# Substitutions in a minibinder against a Flavobacteriaceae cytochrome c

An arginine on one helix of the target sits where both helices of the starting binder reach it, offering a charged tip for pairing and a long stem for packing. The target is a cytochrome c from an unclassified member of the Flavobacteriaceae, and the minibinder has 63 residues.

Target sequence: MRFIFLIILLSTSSLAQQSSGDSYMRGQMLYVDFCVRCHLPDGTGETGLIPPLANADFLQDIQATVQSIKYGIHGPITVNGLIYNNTMAPMGLENDEIADVTNYILNSWGNSADVIVTEAYVREIKETK

Starting binder: QFRMTKQDDIEFMKYAKKIYDKLLDKVDDDDDDDDDDDEKKFIRLIYRRILRIYLRLRQALFQ

In silico complex, binder last:
Amino acid sequence: MRFIFLIILLSTSSLAQQSSGDSYMRGQMLYVDFCVRCHLPDGTGETGLIPPLANADFLQDIQATVQSIKYGIHGPITVNGLIYNNTMAPMGLENDEIADVTNYILNSWGNSADVIVTEAYVREIKETK
Amino acid sequence: QFRMTKQDDIEFMKYAKKIYDKLLDKVDDDDDDDDDDDEKKFIRLIYRRILRIYLRLRQALFQ
Repeated sequence: MRFIFLIILLSTSSLAQQSSGDSYMRGQMLYVDFCVRCHLPDGTGETGLIPPLANADFLQDIQATVQSIKYGIHGPITVNGLIYNNTMAPMGLENDEIADVTNYILNSWGNSADVIVTEAYVREIKETK
Repeated sequence: QFRMTKQDDIEFMKYAKKIYDKLLDKVDDDDDDDDDDDEKKFIRLIYRRILRIYLRLRQALFQ
């Protein structure tokens, strides 16, 4: 009888290998809470003040994208050929939350990425130079 | 009523980050024991909550 409970528990552990879909949903909720005020629901930002996330060439550098969210970023930066020279403060998110919001951004508004950002990847990202 | 812009929001968040960093430095400079990690986590959770509330209110006011 008691060994049957152990077998059931082991079977449920394989479900913990999910799931990029759940990451996108959690990421969307975080985006609404922390990002949408500045970057807008459609990711367009405000030209000259707040860089776009929709179809943004900056997002091709996933390490820089995660660093910007984890540690903040201070200009100047170039996004889609325009220079932005302002500051984005970090929001105090946990590493799993940073992974989730990054996955949402990388796969929204026409963006796509070949990778899924994990908590472990975010944990290893350090503040740059 | 006062109108706050996105640049004002940027300046608020920079100020909040400075306060957060000062609070973390105070915890690090204290010669107390190694329990400071829980205190740092609590300070980050407060900082995050203040930012979340601020940004949600600003979005509601300027939709």

That arginine is Arg37. Elsewhere, the binder's first helix meets target loops around Leu49 and Asn86, while its second runs past target Phe34 and Met91 to Glu94 and Glu97. All structures and binding effects here are computed, not measured. Each mutant is built on the current lead, meaning the best design so far.

## Asp9Thr

Judged against the starting design, Asp9Thr is predicted to diminish binding greatly. Asp9, on the binder's first helix, forms a salt bridge with target Arg37, and the mutant has no reliable docked structure. Threonine is uncharged and less comfortable in a helix, so either property could contribute. Asp9 stays.

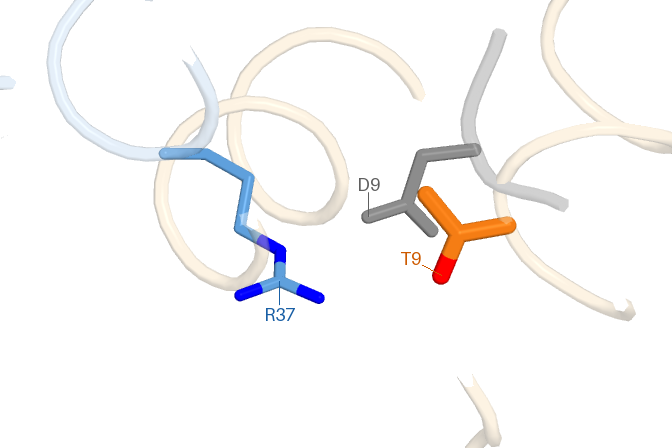
Asp9Thr is overlaid on the earlier design's pose by target Arg37, with the old side chain gray, the new one orange and the target blue. These views use one predicted model apiece and draw its polar contacts as dashes; the discussion ignores those that don't recur across predictions.

## Leu51Met

With Leu51Met in place, the target is predicted to be engaged better than by the starting design. Both side chains lie against target Met91 from the second helix. Flexible methionine may fit a little differently, but that shared contact does not explain the gain.

On the first helix, Met13 picks up target Ala89 and Lys17 hydrogen bonds to the target Tyr71 backbone, while Lys6 loses its salt bridge to target Glu46 and sits near the like-charged Arg37. This mutant becomes the current lead.

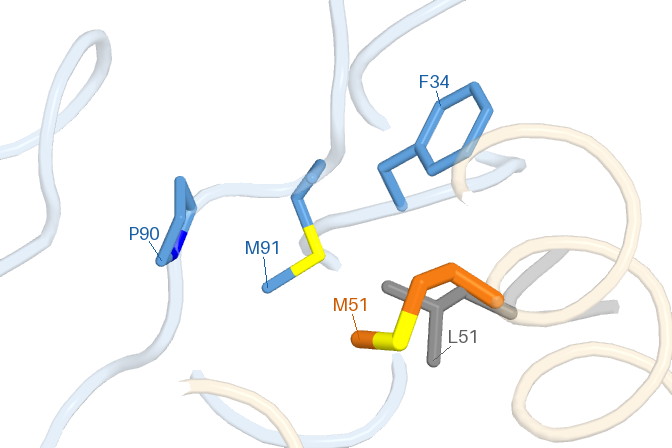
Leu51Met is shown with target Phe34, Pro90 and Met91.

## Lys6Leu+Met13Gln+Gln59Tyr

This mutant behaves as an improved binder in the predictions. Leu6 removes the positive charge near target Arg37, keeps the contact with Ile50 and adds Cys38 and Glu46. Gln13 trades packing on target Met91 for Met88 and adds a hydrogen bond to the Ala89 backbone. On the second helix, Tyr59 covers target Val36 as well as Arg37, and back on the first, binder Arg3 now pairs with target Glu46.

Less repulsion, a satisfied amide and broader packing could all help, but their shares cannot be separated. All three substitutions pass into the current lead.

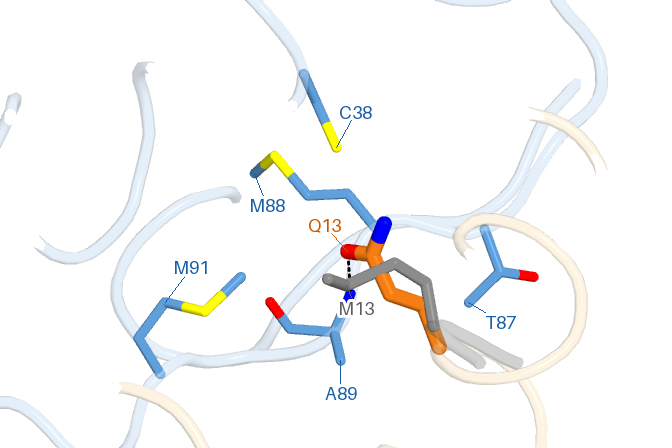
Met13Gln is shown with target Cys38, Thr87, Met88, Ala89 and Met91.

## Arg48His

The computed outcome of Arg48His is a large loss of binding. From the second helix, Arg48 lies along target Phe34, Gly92 and Leu93 and pairs with Glu97. Histidine is shorter and mostly neutral, so it probably cannot supply both the reach and the charge. No dependable pose emerges, and Arg48 is kept.

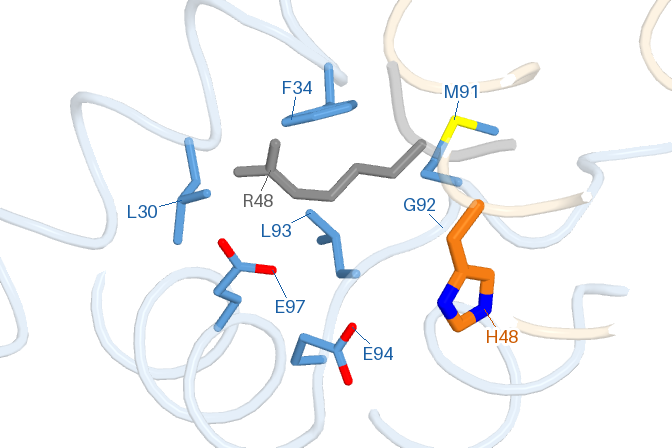
Arg48His is shown with target Leu30, Phe34, Met91, Gly92, Leu93, Glu94 and Glu97.

## Asp35Glu

The predicted affinity of Asp35Glu comes out about even with the current lead. Asp35, in the binder's acidic loop, pairs with target Lys70 and hydrogen bonds to Asn95. Glutamate does the same and also reaches target Lys126, though binder Arg44 slips off target Gly92. An extra ion pair on a probably mobile loop may be worth little. The lead is unchanged.

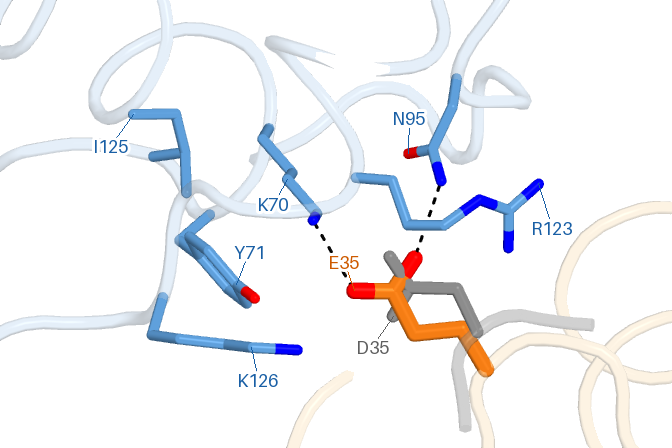
Asp35Glu is shown with target Lys70, Tyr71, Asn95, Arg123, Ile125 and Lys126.

## Leu55Asn

The predicted effect of Leu55Asn is weaker binding. Leu55, on the second helix, nestles against target Phe34, Arg37 and Met91, whereas asparagine touches only Phe34. A polar amide seems a poor replacement on this greasy patch, and Leu55 remains.

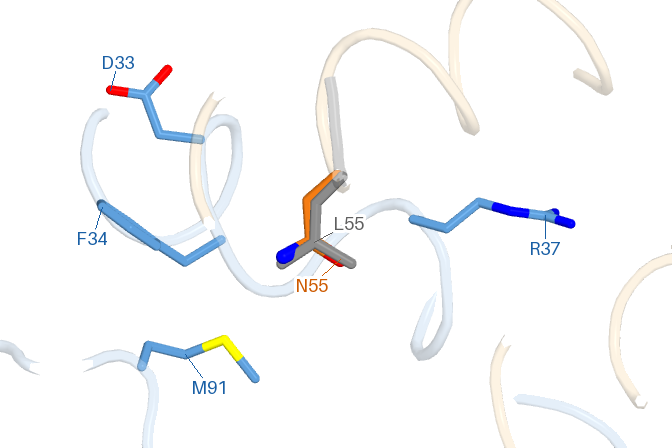
Leu55Asn is shown with target Asp33, Phe34, Arg37 and Met91.

## Tyr59Asp

Compared with the current lead, Tyr59Asp confers diminished binding in the model. Aspartate gains a salt bridge to target Arg37 but gives up the ring's contact with Val36, and binder Leu55 loses target Met91. The new charge pair apparently does not repay the lost packing, so Tyr59 stays.

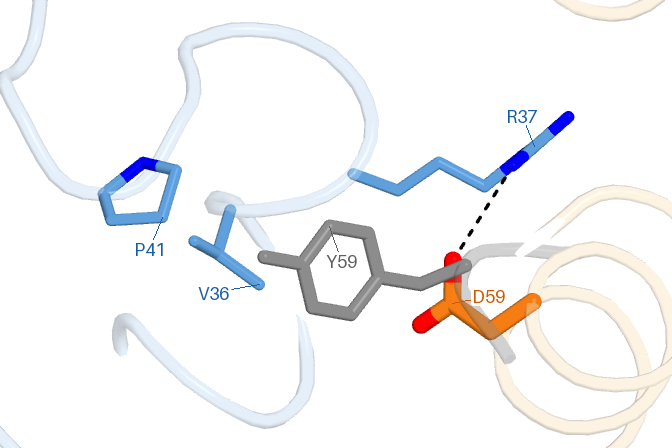
Tyr59Asp is shown with target Val36, Arg37 and Pro41.

## Thr5Ser+Gln7Arg+Leu55Asn

With these substitutions in place, the target is predicted to be engaged worse than by the current lead. On the first helix, Ser5 still hydrogen bonds to target Arg37 but lacks the backbone bond seen with threonine, and Arg7 only grazes target Leu49, where glutamine rested. Asn55 touches target Asp33 and Phe34 but again loses Arg37 and Met91. Leu55Asn is unfavorable alone, making it the likeliest cause. The set is dropped.

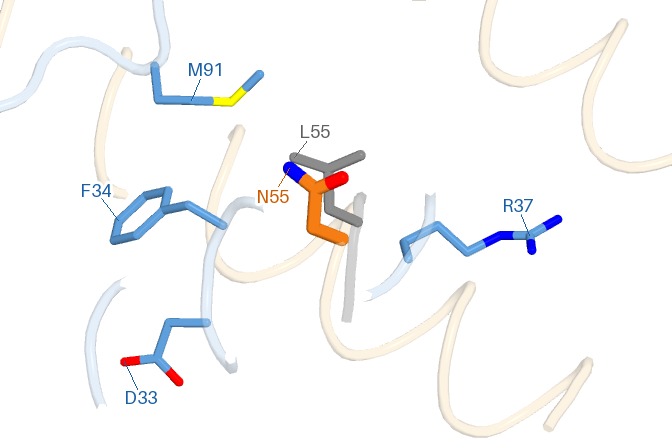
Leu55Asn is shown in this triple mutant with target Asp33, Phe34, Arg37 and Met91.

## Gln7Arg

Alone, Gln7Arg is modelled as a binder roughly equivalent to the current lead. Arginine lies against target Leu49 just as glutamine does, suggesting that this contact uses the stem and cares little about the tip. The lead keeps Gln7.

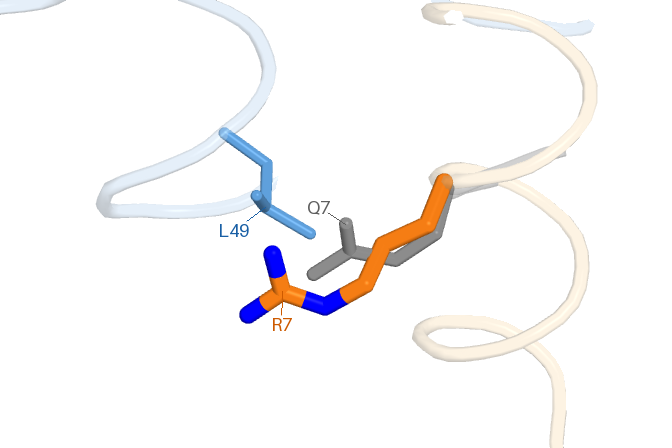
Gln7Arg is shown with target Leu49.

## Thr5Ser

The predicted outcome of Thr5Ser is essentially no change. Serine retains the hydroxyl and a hydrogen bond to target Arg37, while the backbone bond disappears. Neither that bond nor threonine's methyl group appears critical. Thr5 is retained.

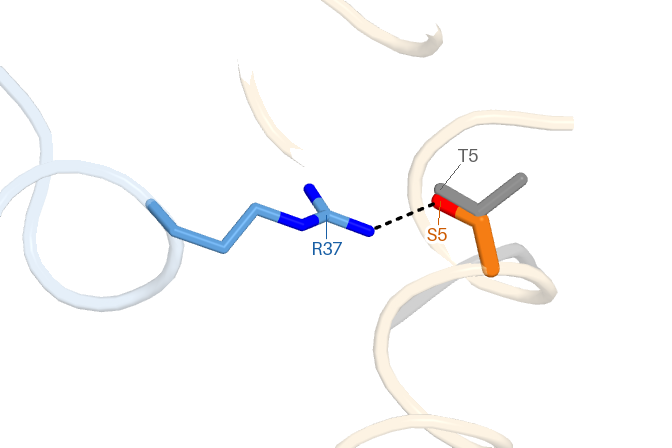
Thr5Ser is shown with target Arg37.

## Thr5Ser+Glu11Lys+Arg56Thr

This mutant's computed affinity comes out about level with the current lead. Ser5 behaves as before, and binder position 11 has no lasting target contact with either charge. On the second helix, Thr56 still touches target Asp33 but loses arginine's salt bridge to it and the packing on Val32. That bridge looks dispensable in this combination, perhaps because binder Arg52 also pairs with Asp33. Nothing is carried forward.

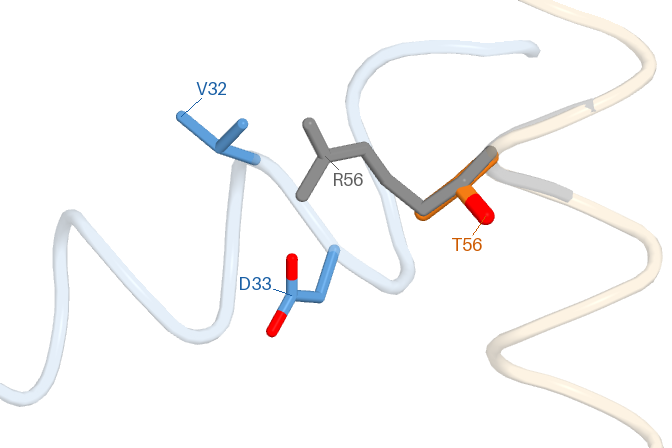
Arg56Thr is shown with target Val32 and Asp33.

## Lys14Thr+Leu55Asn+Arg56Thr

This combination is expected to make binding weaker. The short Thr14, on the first helix, hardly reaches target Thr87, where lysine packed, and Thr56 again keeps only target Asp33. Asn55 finds a hydrogen bond to the target Phe34 backbone but once more loses Arg37 and Met91. Binder Gln13 also lets go of target Ala89. The result fits the earlier Leu55Asn losses, though Lys14Thr may contribute. The current lead stands.

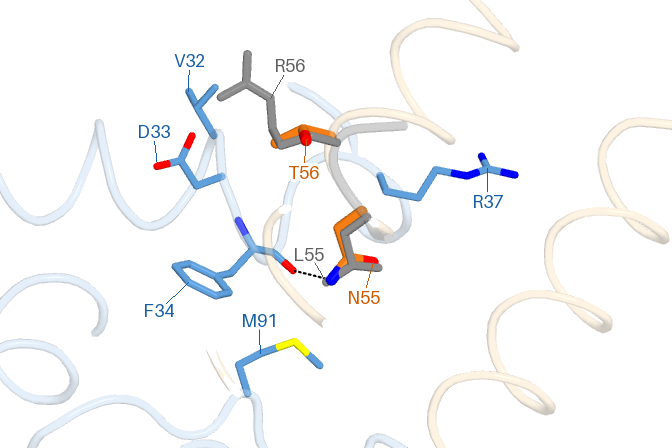
Leu55Asn and Arg56Thr are shown with target Val32, Asp33, Phe34, Arg37 and Met91.

## Ile10Val+Met51Gly+Leu55Asn

Set against the current lead, this mutant is predicted to bind far less well. It yields no trustworthy complex, so only the old contacts can guide us. Ile10, on the first helix, touches target Leu49, Ile50 and Asn86, and valine is a carbon shorter. Met51 and Leu55 both cover target Met91, and glycine removes a side chain while loosening the helix. The drop exceeds that of Leu55Asn alone, plausibly through cumulative loss of hydrophobic packing. None of the substitutions is kept.

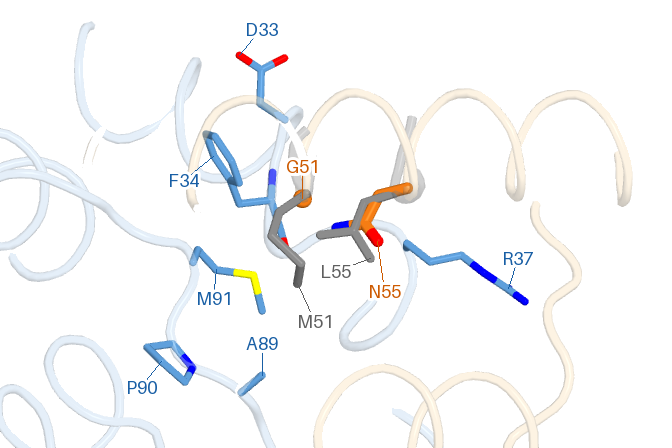
Leu55Asn and Met51Gly are overlaid on the earlier design's pose by target Asp33, Phe34, Arg37, Ala89, Pro90 and Met91.

## Met51Leu

With Met51Leu in place, predicted engagement is about as good as the current lead's. Leucine still rests on target Met91, and contacts along the first helix reshuffle. Methionine's earlier advantage does not show in this background, and the contacts give no clear reason. Either hydrophobic residue seems to serve here, and the lead keeps Met51.

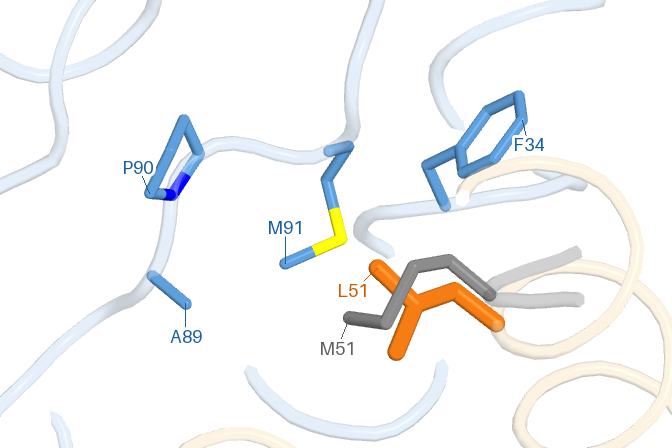
Met51Leu is shown with target Phe34, Ala89, Pro90 and Met91.

## Arg44Tyr

In the model, Arg44Tyr behaves as a severely compromised binder. Arg44, on the second helix, lies over target Gly92 and forms a salt bridge with Glu94. Tyrosine cannot supply that charge, and its rigid ring may fit the loop poorly, though without a credible pose this remains inference. Arg44 stays.

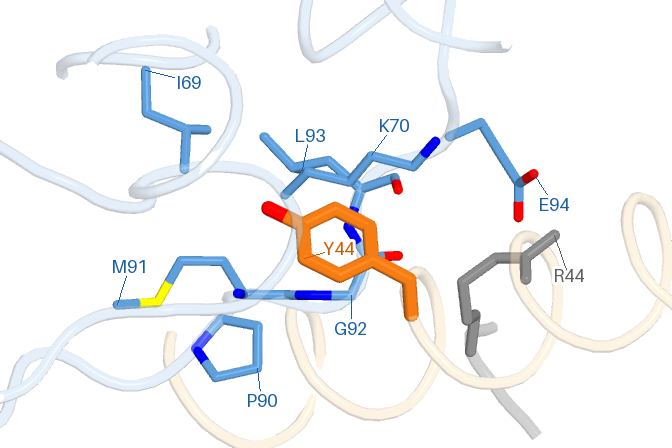
Arg44Tyr is overlaid on the earlier design's pose by target Ile69, Lys70, Pro90, Met91, Gly92, Leu93 and Glu94.

## Met4Gln+Asp9Thr+Gln13Met

The predicted outcome of this combination is a large loss. The mutant does not settle into a reliable pose. Binder Met4 has no persistent target contact to lose, but Thr9 removes the salt bridge to target Arg37, and methionine lacks the amide with which Gln13 can bond to the target Ala89 backbone. Asp9Thr alone was very damaging in the starting design, whereas earlier leads docked with Met13, so position 9 is the main suspect. The set is discarded.

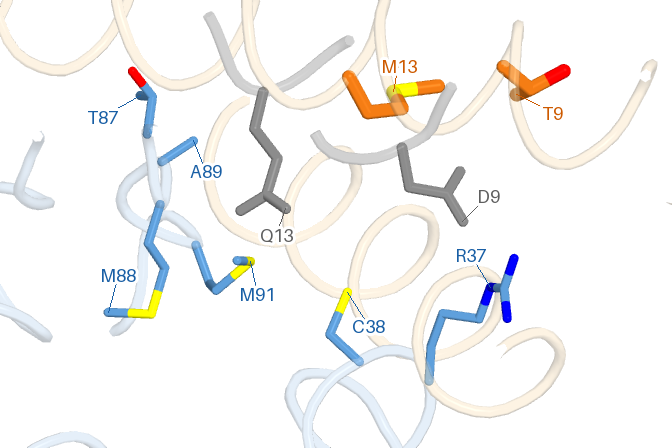
Gln13Met and Asp9Thr are overlaid on the earlier design's pose by target Arg37, Cys38, Thr87, Met88, Ala89 and Met91.

## What the predictions favor

The best design overall is Lys6Leu+Met13Gln+Leu51Met+Gln59Tyr, predicted to bind far better than the start and with a confidently modelled interface.

Final binder: QFRMTLQDDIEFQKYAKKIYDKLLDKVDDDDDDDDDDDEKKFIRLIYRRIMRIYLRLRYALFQ

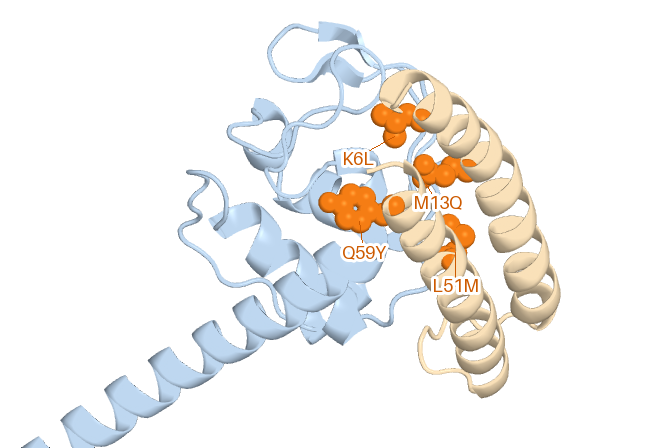
The final complex has the target in pale blue and the binder in pale orange, with side chains that differ from the start as orange spheres.

The predictions favor a hydrophobic center held by specific charge pairs. The binder is predicted to do best with aspartate at 9 for target Arg37, and arginines at 44 and 48 for target Glu94 and Glu97. Leucine at 55 and methionine or leucine at 51 suit the target's Phe34 and Met91 patch, and tyrosine at 59 covers target Val36 and Arg37. Leucine at 6 and glutamine at 13 are favored as part of a group with that tyrosine.

Binder positions 5, 7, 11, 35 and 56 appear to tolerate the substitutions tried. The predictions argue against removing the charges at 9, 44 or 48, putting a small polar residue at 55, thinning several hydrophobic contacts together, or trading the ring at 59 for another salt bridge.